# Reading an antibody's interface on FeoA, one mutation at a time

The target is the iron transporter FeoA from Burkholderiales, and the binder is an antibody Fv made of a VH and a VL chain.

Target sequence: MNGAAAAAISLDQLPSHQWATVLDVSRPDEAEERELVLRLTEIGFVPGEVVRIVASGVPGREPLAVRLGHTTFALRRHEAALVRVLPGAAGHG

Starting design, VH and VL: VH: EVKLLESGGGLVQPGGSLKLSCAASGFTFSEDLMNWVRQAPGKGLEWIGEIIPDSSIINYTPSLKDKFIISRDNAKNTLYLQMIKVRSEDTALYYCVRESMDYPGGFSWGQGTLVTVSA VL: QAVVTQESALTTSPGETVTLTCRSSTGAVANLGSLNWVQEKPDHLFTGLIGGTSNRVPGVPARFSGSLIGDKAALTITGAQTEDEAIYFCALFYDTHYVFGGGTKLTVL

Computed backbone of the complex, before any changes:
Amino acid sequence: MNGAAAAAISLDQLPSHQWATVLDVSRPDEAEERELVLRLTEIGFVPGEVVRIVASGVPGREPLAVRLGHTTFALRRHEAALVRVLPGAAGHG
Amino acid sequence: EVKLLESGGGLVQPGGSLKLSCAASGFTFSEDLMNWVRQAPGKGLEWIGEIIPDSSIINYTPSLKDKFIISRDNAKNTLYLQMIKVRSEDTALYYCVRESMDYPGGFSWGQGTLVTVSA
Amino acid sequence: QAVVTQESALTTSPGETVTLTCRSSTGAVANLGSLNWVQEKPDHLFTGLIGGTSNRVPGVPARFSGSLIGDKAALTITGAQTEDEAIYFCALFYDTHYVFGGGTKLTVL
Repeated sequence: MNGAAAAAISLDQLPSHQWATVLDVSRPDEAEERELVLRLTEIGFVPGEVVRIVASGVPGREPLAVRLGHTTFALRRHEAALVRVLPGAAGHG
Repeated sequence: EVKLLESGGGLVQPGGSLKLSCAASGFTFSEDLMNWVRQAPGKGLEWIGEIIPDSSIINYTPSLKDKFIISRDNAKNTLYLQMIKVRSEDTALYYCVRESMDYPGGFSWGQGTLVTVSA
Repeated sequence: QAVVTQESALTTSPGETVTLTCRSSTGAVANLGSLNWVQEKPDHLFTGLIGGTSNRVPGVPARFSGSLIGDKAALTITGAQTEDEAIYFCALFYDTHYVFGGGTKLTVL
């Protein structure tokens, strides 16, 4: 982590290969997205989890390959946009 | 202990092809990001590309995209590099490099396999 | 095309503090996806030292530390040892690919 406090960003804004910590999953008004939020939470996007985009190709490309714990998930950018993260997470070792 | 052993290097003529292998042990190969890196004689390091665990995304250095094909066989814990229409500039030590998904900076390197392209 | 620049060579003495730098042609290193420092010793023995800005890989001596200095990444060896004589590479991740710097040959006399 650099010397300045990092600001929270949405996961789709995290540069590829940067490490971050999940803060929460946003709760949009639309019912469709509420079901997606519940699914993201159930698969493990919960506060404190370490996350990384491991591959995404060029900016704007999808799906994003997102590592969470020991599992890699494919997320579309609108799905990743629901996850807020704090860049600069330390490793678990 | 992480171990990576490259093989399949040797002498090849310009225009030929060659497939390198990297046997991996000491970690869960199927969960980690794998890389190829090369070092030409007397030169620095050049990253070739990466392949994610399920092989659904493979990225290459843009100038090398049409020269190499990276693949992996998770059942055999083996990473591959197919070299296509080699040129003398492809003479180098080719390294298999594991990128740990547990820590930033957790790279493990093999000893390299030498490819010599001679006219 | 991104270029990663490192000092070609530095000389230090045992017990001294030395800082190696890594600069991106595209701007601040902090804006890039990943930063890694790697040590090469004879005969092509590569060891990861630092990942991210400052994360020391387990087993790496505490005298090695990573930081940002302005737009550059820095590797500092506090109290250099003779066994630290090596070539040090930085690798920066640009959206889809790593680019290595040219490496710094550190001599400890």

Every structure here is modelled, and every verdict rests on predicted interface quality, not on a measured affinity. Residues are numbered sequentially along each chain.

## CDR-H2, and where CDR-H3 meets CDR-L1

Q: Could changing VH glutamate 50 to histidine cost the binder some of its grip on the target?

A: No, the predicted grip tightens, and this mutant becomes the working design. Glu50, in CDR-H2, hydrogen-bonds to the target's His17. His50 only grazes the target's Ala55, and the whole binder settles differently. VH Ile52 now packs against the target's Ala65, Pro53 against Thr72 and Ile57 against Pro63. In exchange, VH Glu99 loses its salt bridge with the target's Arg52, and Pro104 its packing on Trp19. The gain probably comes from the new nonpolar contacts rather than from His50 itself.

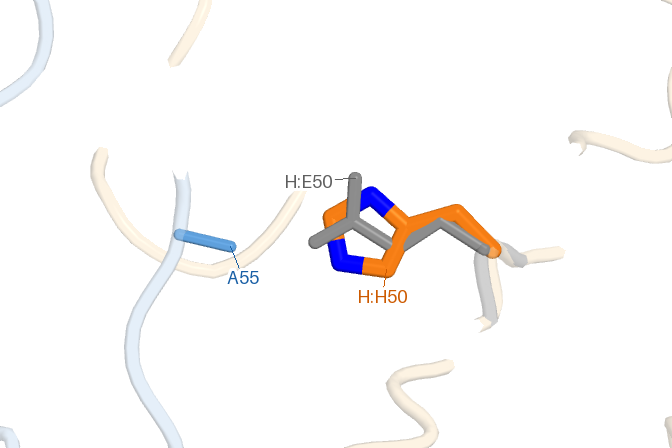
VH glutamate 50 to histidine, with the old side chain in gray, the new one in orange and the target's Ala55 in blue. Each close-up shows one of several predicted models, with close polar atoms joined by dashes; the text follows the consensus of the predictions, so the two can differ.

Q: Is the mutant with VH proline 104 to aspartate, VL glycine 33 to valine and VL serine 34 to glutamine a stronger or weaker binder than the working design?

A: Weaker, by prediction, so the working design stays. Pro104, in CDR-H3, lightly touches the target's Trp19 and Arg52, and Asp104 has no lasting contact. In CDR-L1, Val33 packs on the target's Ser16, His17 and Val54, more than Gly33 managed. Its neighbor Ser34 both hydrogen-bonds to and packs on His17, while Gln34 merely brushes Arg52. Losing the His17 contacts may outweigh what valine adds, though the three mutations can't be separated.

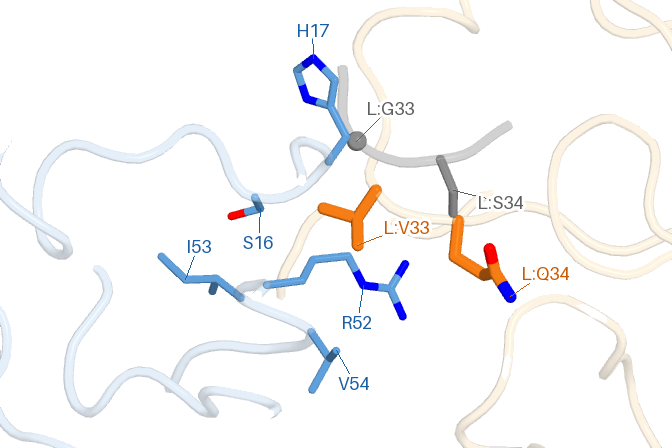
VL glycine 33 to valine and serine 34 to glutamine, near the target's Ser16, His17, Arg52 and Val54.

Q: Is VH isoleucine 52 to phenylalanine likely to make the binder stickier toward the target?

A: No, likely far less sticky, and the mutation is dropped. Ile52, in CDR-H2, packs on the target's Ala65. Phe52 packs on Val54 and Ala55 instead, and the binder shifts. VH Glu99 regains its salt bridge with Arg52, but Pro53 loses Thr72, Ile57 loses Pro63, and Glu31 loses its backbone hydrogen bond to Arg67. The bulkier aromatic ring probably doesn't fit where isoleucine sat.

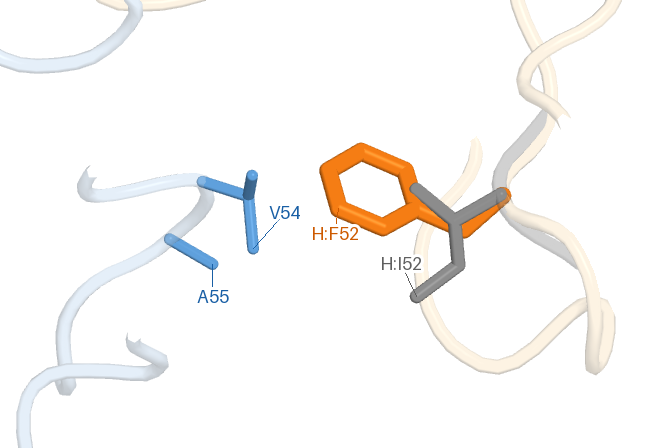
VH isoleucine 52 to phenylalanine, beside the target's Val54 and Ala55.

## The far end of CDR-H2 and its light-chain partners

Q: Could VH isoleucine 57 to glutamate, VH asparagine 59 to tryptophan and VL serine 34 to alanine together cost the binder some of its grip on the target?

A: Yes, the predicted grip loosens badly, and the working design is kept. There, Ile57 packs on the target's Ser56, Pro63 and Ala65, the side chain of Asn59 hydrogen-bonds to the backbone of Ser56, and VL Ser34 holds His17. The mutant's modelled pose is too uncertain to read new contacts from. A charged glutamate is likely a poor swap for isoleucine on a largely nonpolar patch, but no single mutation can be blamed.

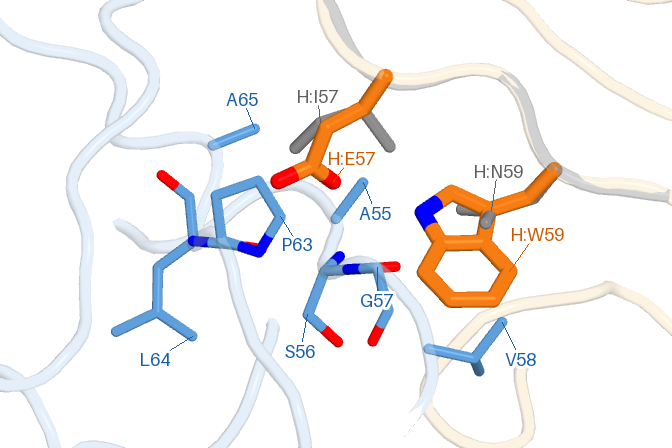
VH isoleucine 57 to glutamate and asparagine 59 to tryptophan, around the target's Ser56, Pro63 and Ala65.

Q: Is the mutant with VH aspartate 54 to glutamine, VH isoleucine 57 to threonine and VL phenylalanine 93 to valine a stronger or weaker binder than the working design?

A: Much weaker, by prediction, so nothing carries forward. Asp54, in CDR-H2, hardly meets the target's Thr72. Ile57 does more, and so does Phe93 in CDR-L3, which packs on Ser16, His17, Val54 and Ala55. Again the model can't place the mutant reliably. Threonine and valine are smaller than the residues they replace, so lost packing is a plausible cause.

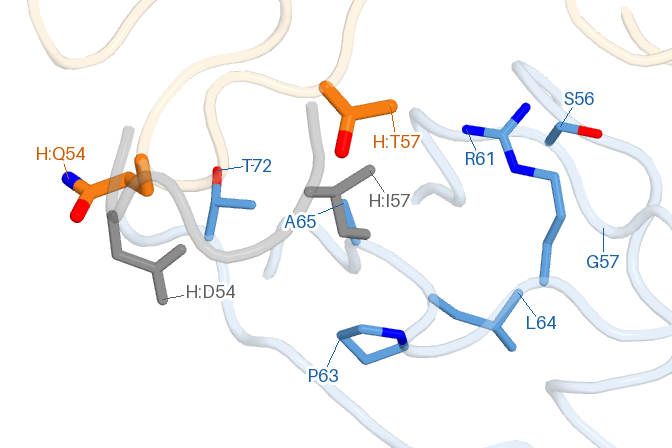
VH isoleucine 57 to threonine and aspartate 54 to glutamine, near the target's Ser56, Pro63, Ala65 and Thr72.

Q: Is the combination of VH serine 56 to lysine, VH tyrosine 103 to proline and VL serine 34 to aspartate likely to make the binder stickier toward the target?

A: Yes, likely stickier, and all three mutations enter the working design. Lys56, in CDR-H2, packs on the target's Ala74, which Ser56 only skimmed. Neither Tyr103 nor Pro103, in CDR-H3, has a steady contact, although nearby VH Pro104 now packs on Trp19. VL Asp34 still packs on His17, bonds to it through its backbone, and adds a salt bridge with Arg52. That pairing of opposite charges is a likely contributor, but the mutations were made together.

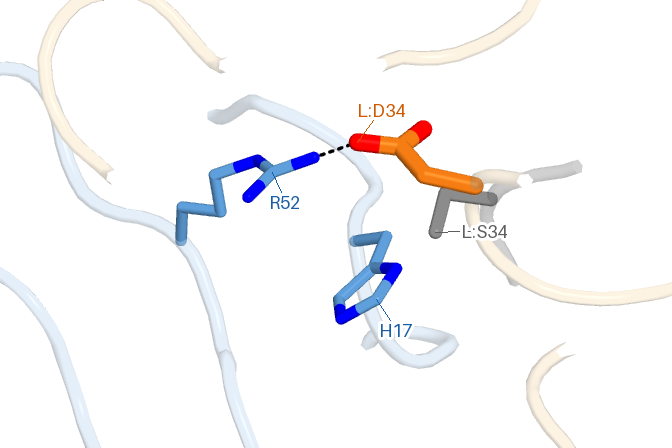
VL serine 34 to aspartate, beside the target's His17 and Arg52.

## VH Asn59, CDR-H3 and CDR-L1

Q: Could VH asparagine 59 to aspartate, VH methionine 101 to phenylalanine and VL aspartate 95 to glutamine together cost the binder some of its grip on the target?

A: Yes, the predicted grip loosens sharply, and the mutant is set aside. In the working design, Met101 of CDR-H3 packs on the target's Val54 and Arg67. Asp95 of CDR-L3 forms a salt bridge with Arg61 and hydrogen bonds with Ser16 and Ser56. Contacts after the change can't be trusted. Glutamine carries no charge to pair with Arg61, which may be part of the loss.

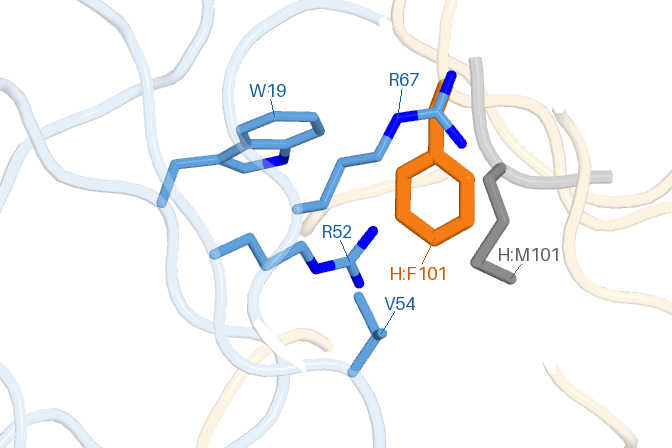
VH methionine 101 to phenylalanine, near the target's Val54 and Arg67.

Q: Is the VH asparagine 59 to arginine mutant a stronger or weaker binder than the working design?

A: Much weaker, by prediction, and here the mutation stands alone, so the working design holds. Arg59 gives up the hydrogen bond to the Ser56 backbone and just grazes the target's Ala55. The binder also moves: VH Ile52, Pro53 and Lys56 lose Ala65, Thr72 and Ala74, while Glu99 regains Arg52. A long, charged side chain probably can't sit where the short, neutral asparagine did.

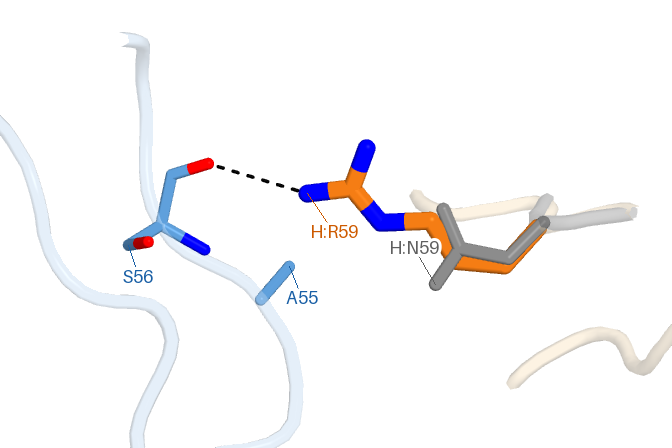
VH asparagine 59 to arginine, beside the target's Ala55 and Ser56.

Q: Is VL leucine 35 to alanine likely to make the binder stickier toward the target?

A: Yes, likely stickier, and alanine joins the working design. Yet neither Leu35 nor Ala35, in CDR-L1, has a steady contact with the target, and the contacts elsewhere show no notable change. The contacts therefore don't explain the gain. An indirect effect of the smaller side chain within the antibody is possible, but unproven.

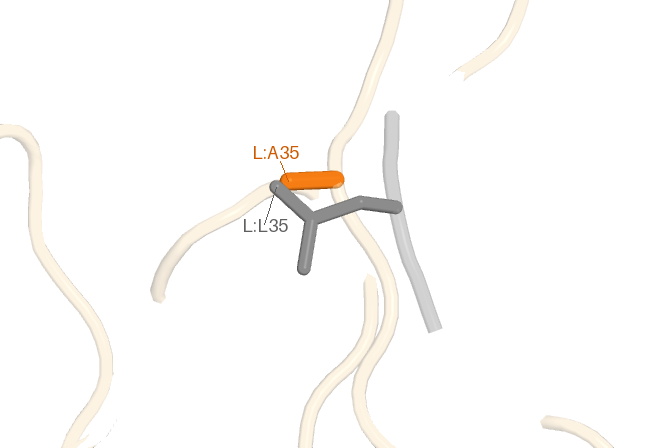
VL leucine 35 to alanine, with no target residue close enough to be drawn.

Q: Could VH asparagine 59 to aspartate, VH proline 104 to histidine and VL glycine 33 to glutamate together cost the binder some of its grip on the target?

A: Yes, the predicted grip loosens greatly, and the working design is unchanged. Asp59 loses the Ser56 hydrogen bond and makes only glancing contacts. His104 has no steady contact, where Pro104 packs on the target's Trp19 and Arg52, although VH Pro103 picks up Trp19. VL Glu33 packs on Gln18, but Phe93 loses Ala55 and Asp95 loses one of its bonds with Ser56. Aspartate's negative charge may suit position 59 less well than neutral asparagine, though the blame is shared.

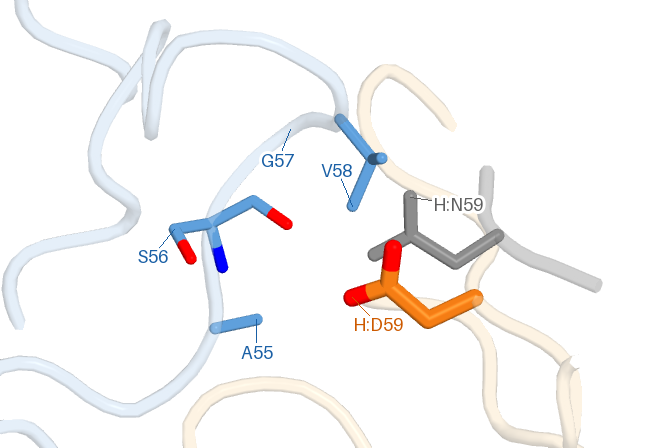
VH asparagine 59 to aspartate, around the target's Ala55, Ser56 and Val58.

## The CDR-H2 isoleucines and CDR-L3

Q: Is the VH isoleucine 52 to leucine mutant a stronger or weaker binder than the working design?

A: Much weaker, by prediction, so isoleucine stays. Leu52 still packs on the target's Ala65, and the one notable loss is VH Glu31's packing on His70. Leucine is just as nonpolar as isoleucine but branches differently, so side-chain shape may matter here. Even so, the contacts don't account for so large a drop.

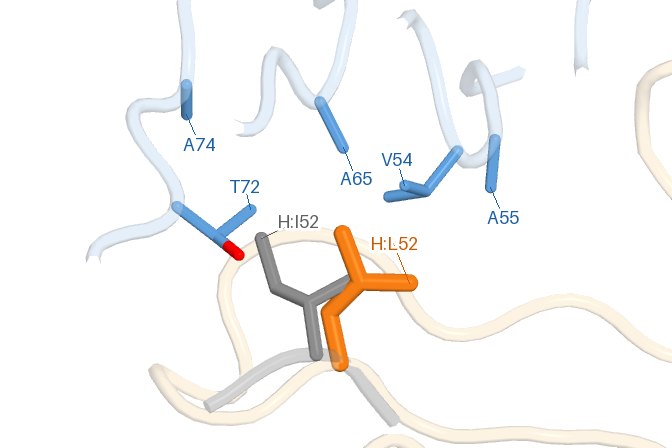
VH isoleucine 52 to leucine, near the target's Ala65.

Q: Is the combination of VH aspartate 32 to glutamate, VH isoleucine 57 to leucine and VL aspartate 95 to leucine likely to make the binder stickier toward the target?

A: No, likely far less sticky, and none of the three is kept. In CDR-H1, Glu32 skims the target's Arg67 just as Asp32 did. Leu57 gains Ala55 but loses Ala65. VL Leu95 keeps its backbone bonds with Ser56 and packs on Arg61, but the salt bridge and the Ser16 hydrogen bond are gone. An uncharged leucine can't replace that salt bridge, a likely part of the loss.

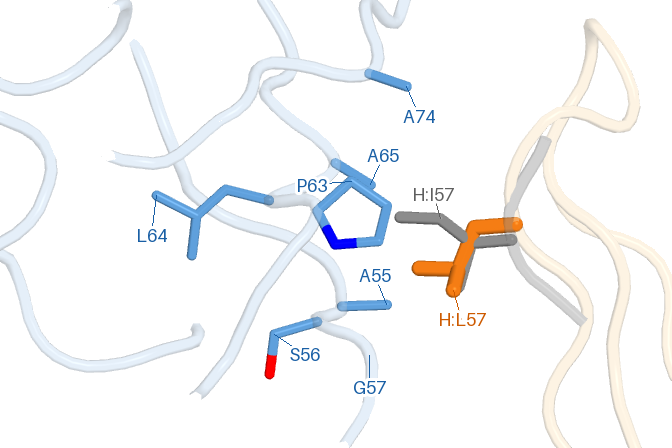
VH isoleucine 57 to leucine, near the target's Ala55, Ser56, Pro63 and Ala65.

Q: Could VH aspartate 54 to serine, VL aspartate 34 to glycine and VL phenylalanine 93 to leucine together cost the binder some of its grip on the target?

A: Yes, the predicted grip loosens, and the working design remains. Ser54 is as marginal as Asp54. Gly34 has no steady contact, so the ties to the target's His17 and Arg52 vanish. Leu93 packs on His17 alone, and VL Asp95 drops its bonds with Ser16 and Ser56. Glycine has no side chain to offer Arg52, and leucine lacks the aromatic ring of phenylalanine. Either could contribute.

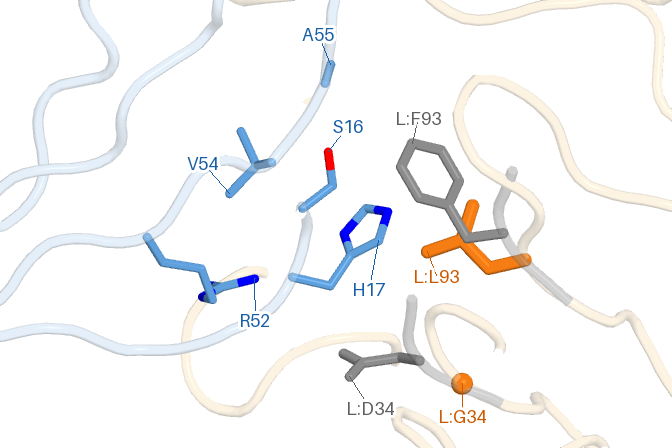
VL phenylalanine 93 to leucine and aspartate 34 to glycine, by the target's Ser16, His17, Arg52, Val54 and Ala55.

## VL positions 34 and 95

Q: Is the VL aspartate 34 to glutamate mutant a stronger or weaker binder than the working design?

A: Neither; it is predicted to be about on par, so the working design keeps its aspartate. Glu34 retains the backbone hydrogen bond to the target's His17, the packing on it and the salt bridge with Arg52. Both side chains are acidic, which is probably what counts here.

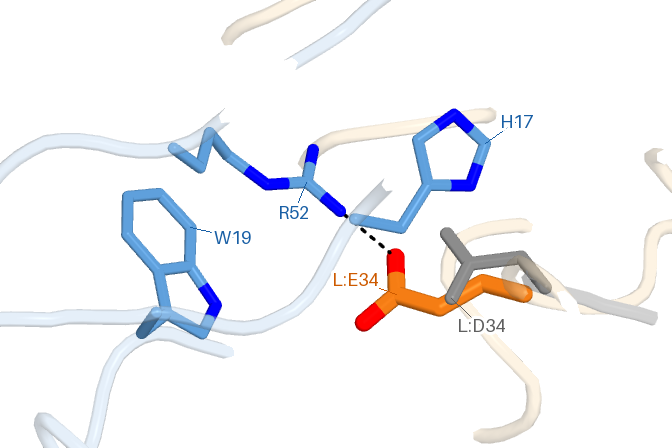
VL aspartate 34 to glutamate, beside the target's His17 and Arg52.

Q: Is VL aspartate 95 to threonine likely to make the binder stickier toward the target?

A: No, likely less sticky, and aspartate stays. Thr95 keeps one backbone bond with the target's Ser56 and packs on Arg61, but loses the salt bridge and the Ser16 hydrogen bond. With this mutation on its own, the missing negative charge is a reasonable explanation.

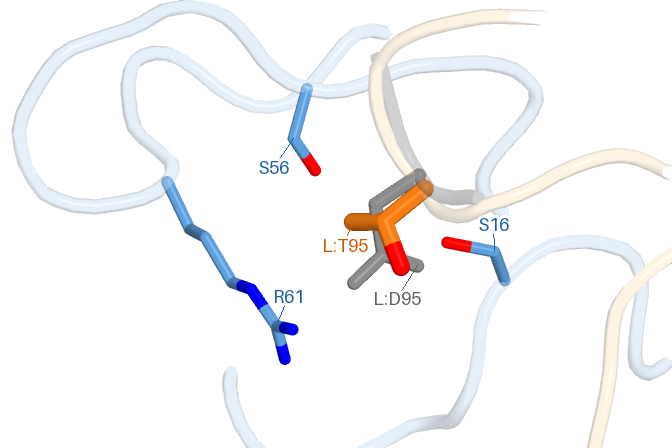
VL aspartate 95 to threonine, near the target's Ser16, Ser56 and Arg61.

Q: Could VL aspartate 34 to tyrosine cost the binder some of its grip on the target?

A: Yes, the predicted grip loosens, and the mutation is not adopted. Tyr34 still packs on the target's His17, but its backbone bond there and the Arg52 salt bridge disappear. VL Asp95 also loses its salt bridge with Arg61. VH Met101 gains a backbone hydrogen bond to Arg52, evidently not enough to compensate. Aromatic packing seems a poor substitute for negative charge here.

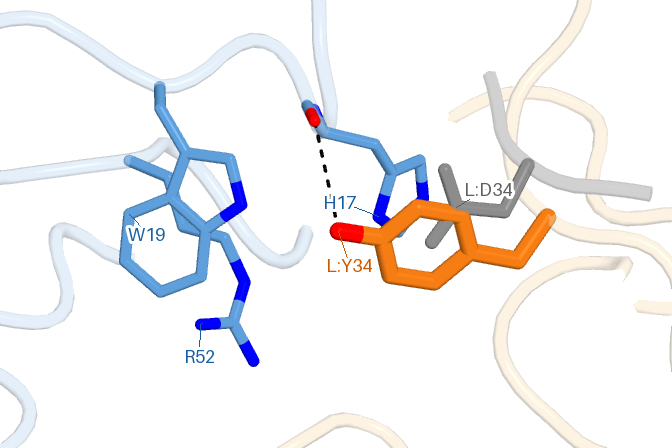
VL aspartate 34 to tyrosine, beside the target's His17 and Arg52.

Q: Is the mutant with VH isoleucine 52 to leucine, VH isoleucine 57 to phenylalanine and VL aspartate 34 to asparagine a stronger or weaker binder than the working design?

A: Much weaker, by prediction, and the working design stands. The modelled pose is too unsure to show what the new side chains do. Leucine 52 is already predicted to be harmful alone, and asparagine lacks the charge that pairs with the target's Arg52. The share due to Phe57 stays unknown.

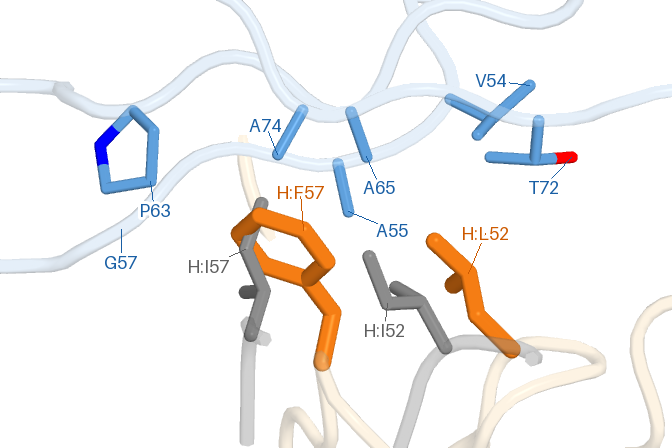
VH isoleucine 57 to phenylalanine and isoleucine 52 to leucine, near the target's Pro63 and Ala65.

## The final design

The best design overall is the one completed by VL leucine 35 to alanine. It also carries VH His50, Lys56 and Pro103 and VL Asp34, and is predicted to bind far more strongly than the start.

Final design, VH and VL: VH: EVKLLESGGGLVQPGGSLKLSCAASGFTFSEDLMNWVRQAPGKGLEWIGHIIPDSKIINYTPSLKDKFIISRDNAKNTLYLQMIKVRSEDTALYYCVRESMDPPGGFSWGQGTLVTVSA VL: QAVVTQESALTTSPGETVTLTCRSSTGAVANLGDANWVQEKPDHLFTGLIGGTSNRVPGVPARFSGSLIGDKAALTITGAQTEDEAIYFCALFYDTHYVFGGGTKLTVL

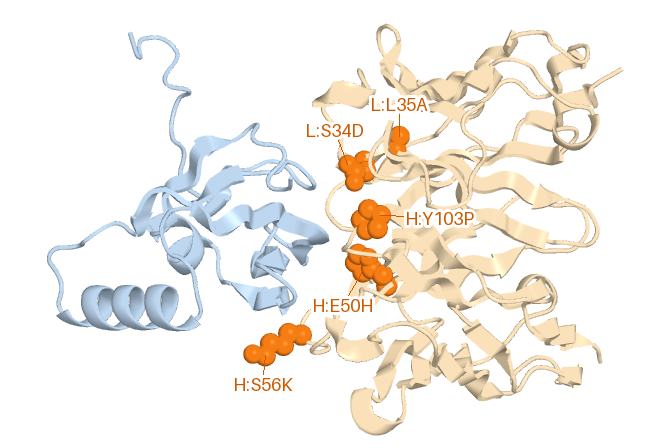
The whole final complex, with the target in pale blue, the binder in pale orange and the side chains that differ from the start as orange spheres.

## What this target wants from a binder

The predictions favor acidic side chains at two VL positions. At 34, aspartate or glutamate can pair with the target's Arg52 while holding His17. At 95, aspartate pairs with Arg61 and bonds with Ser16 and Ser56. Avoid tyrosine at 34 and threonine at 95, each predicted weaker alone.

In CDR-H2, they favor isoleucine at 52, against Ala65; leucine and phenylalanine each fare far worse alone. Keep asparagine at 59 for its bond to the Ser56 backbone, and avoid arginine. Isoleucine at 57 suits the patch of Ser56, Pro63 and Ala65, but its replacements were only tested in combinations. Histidine is favored over glutamate at 50. Lysine at 56 is promising against Ala74, though its own share is unknown.

Phe93 in VL, and Met101 and Pro104 in VH, supply packing worth keeping, again judged only from combined changes. Finally, VL alanine 35 is a reminder that a residue without steady target contact can still shift the prediction.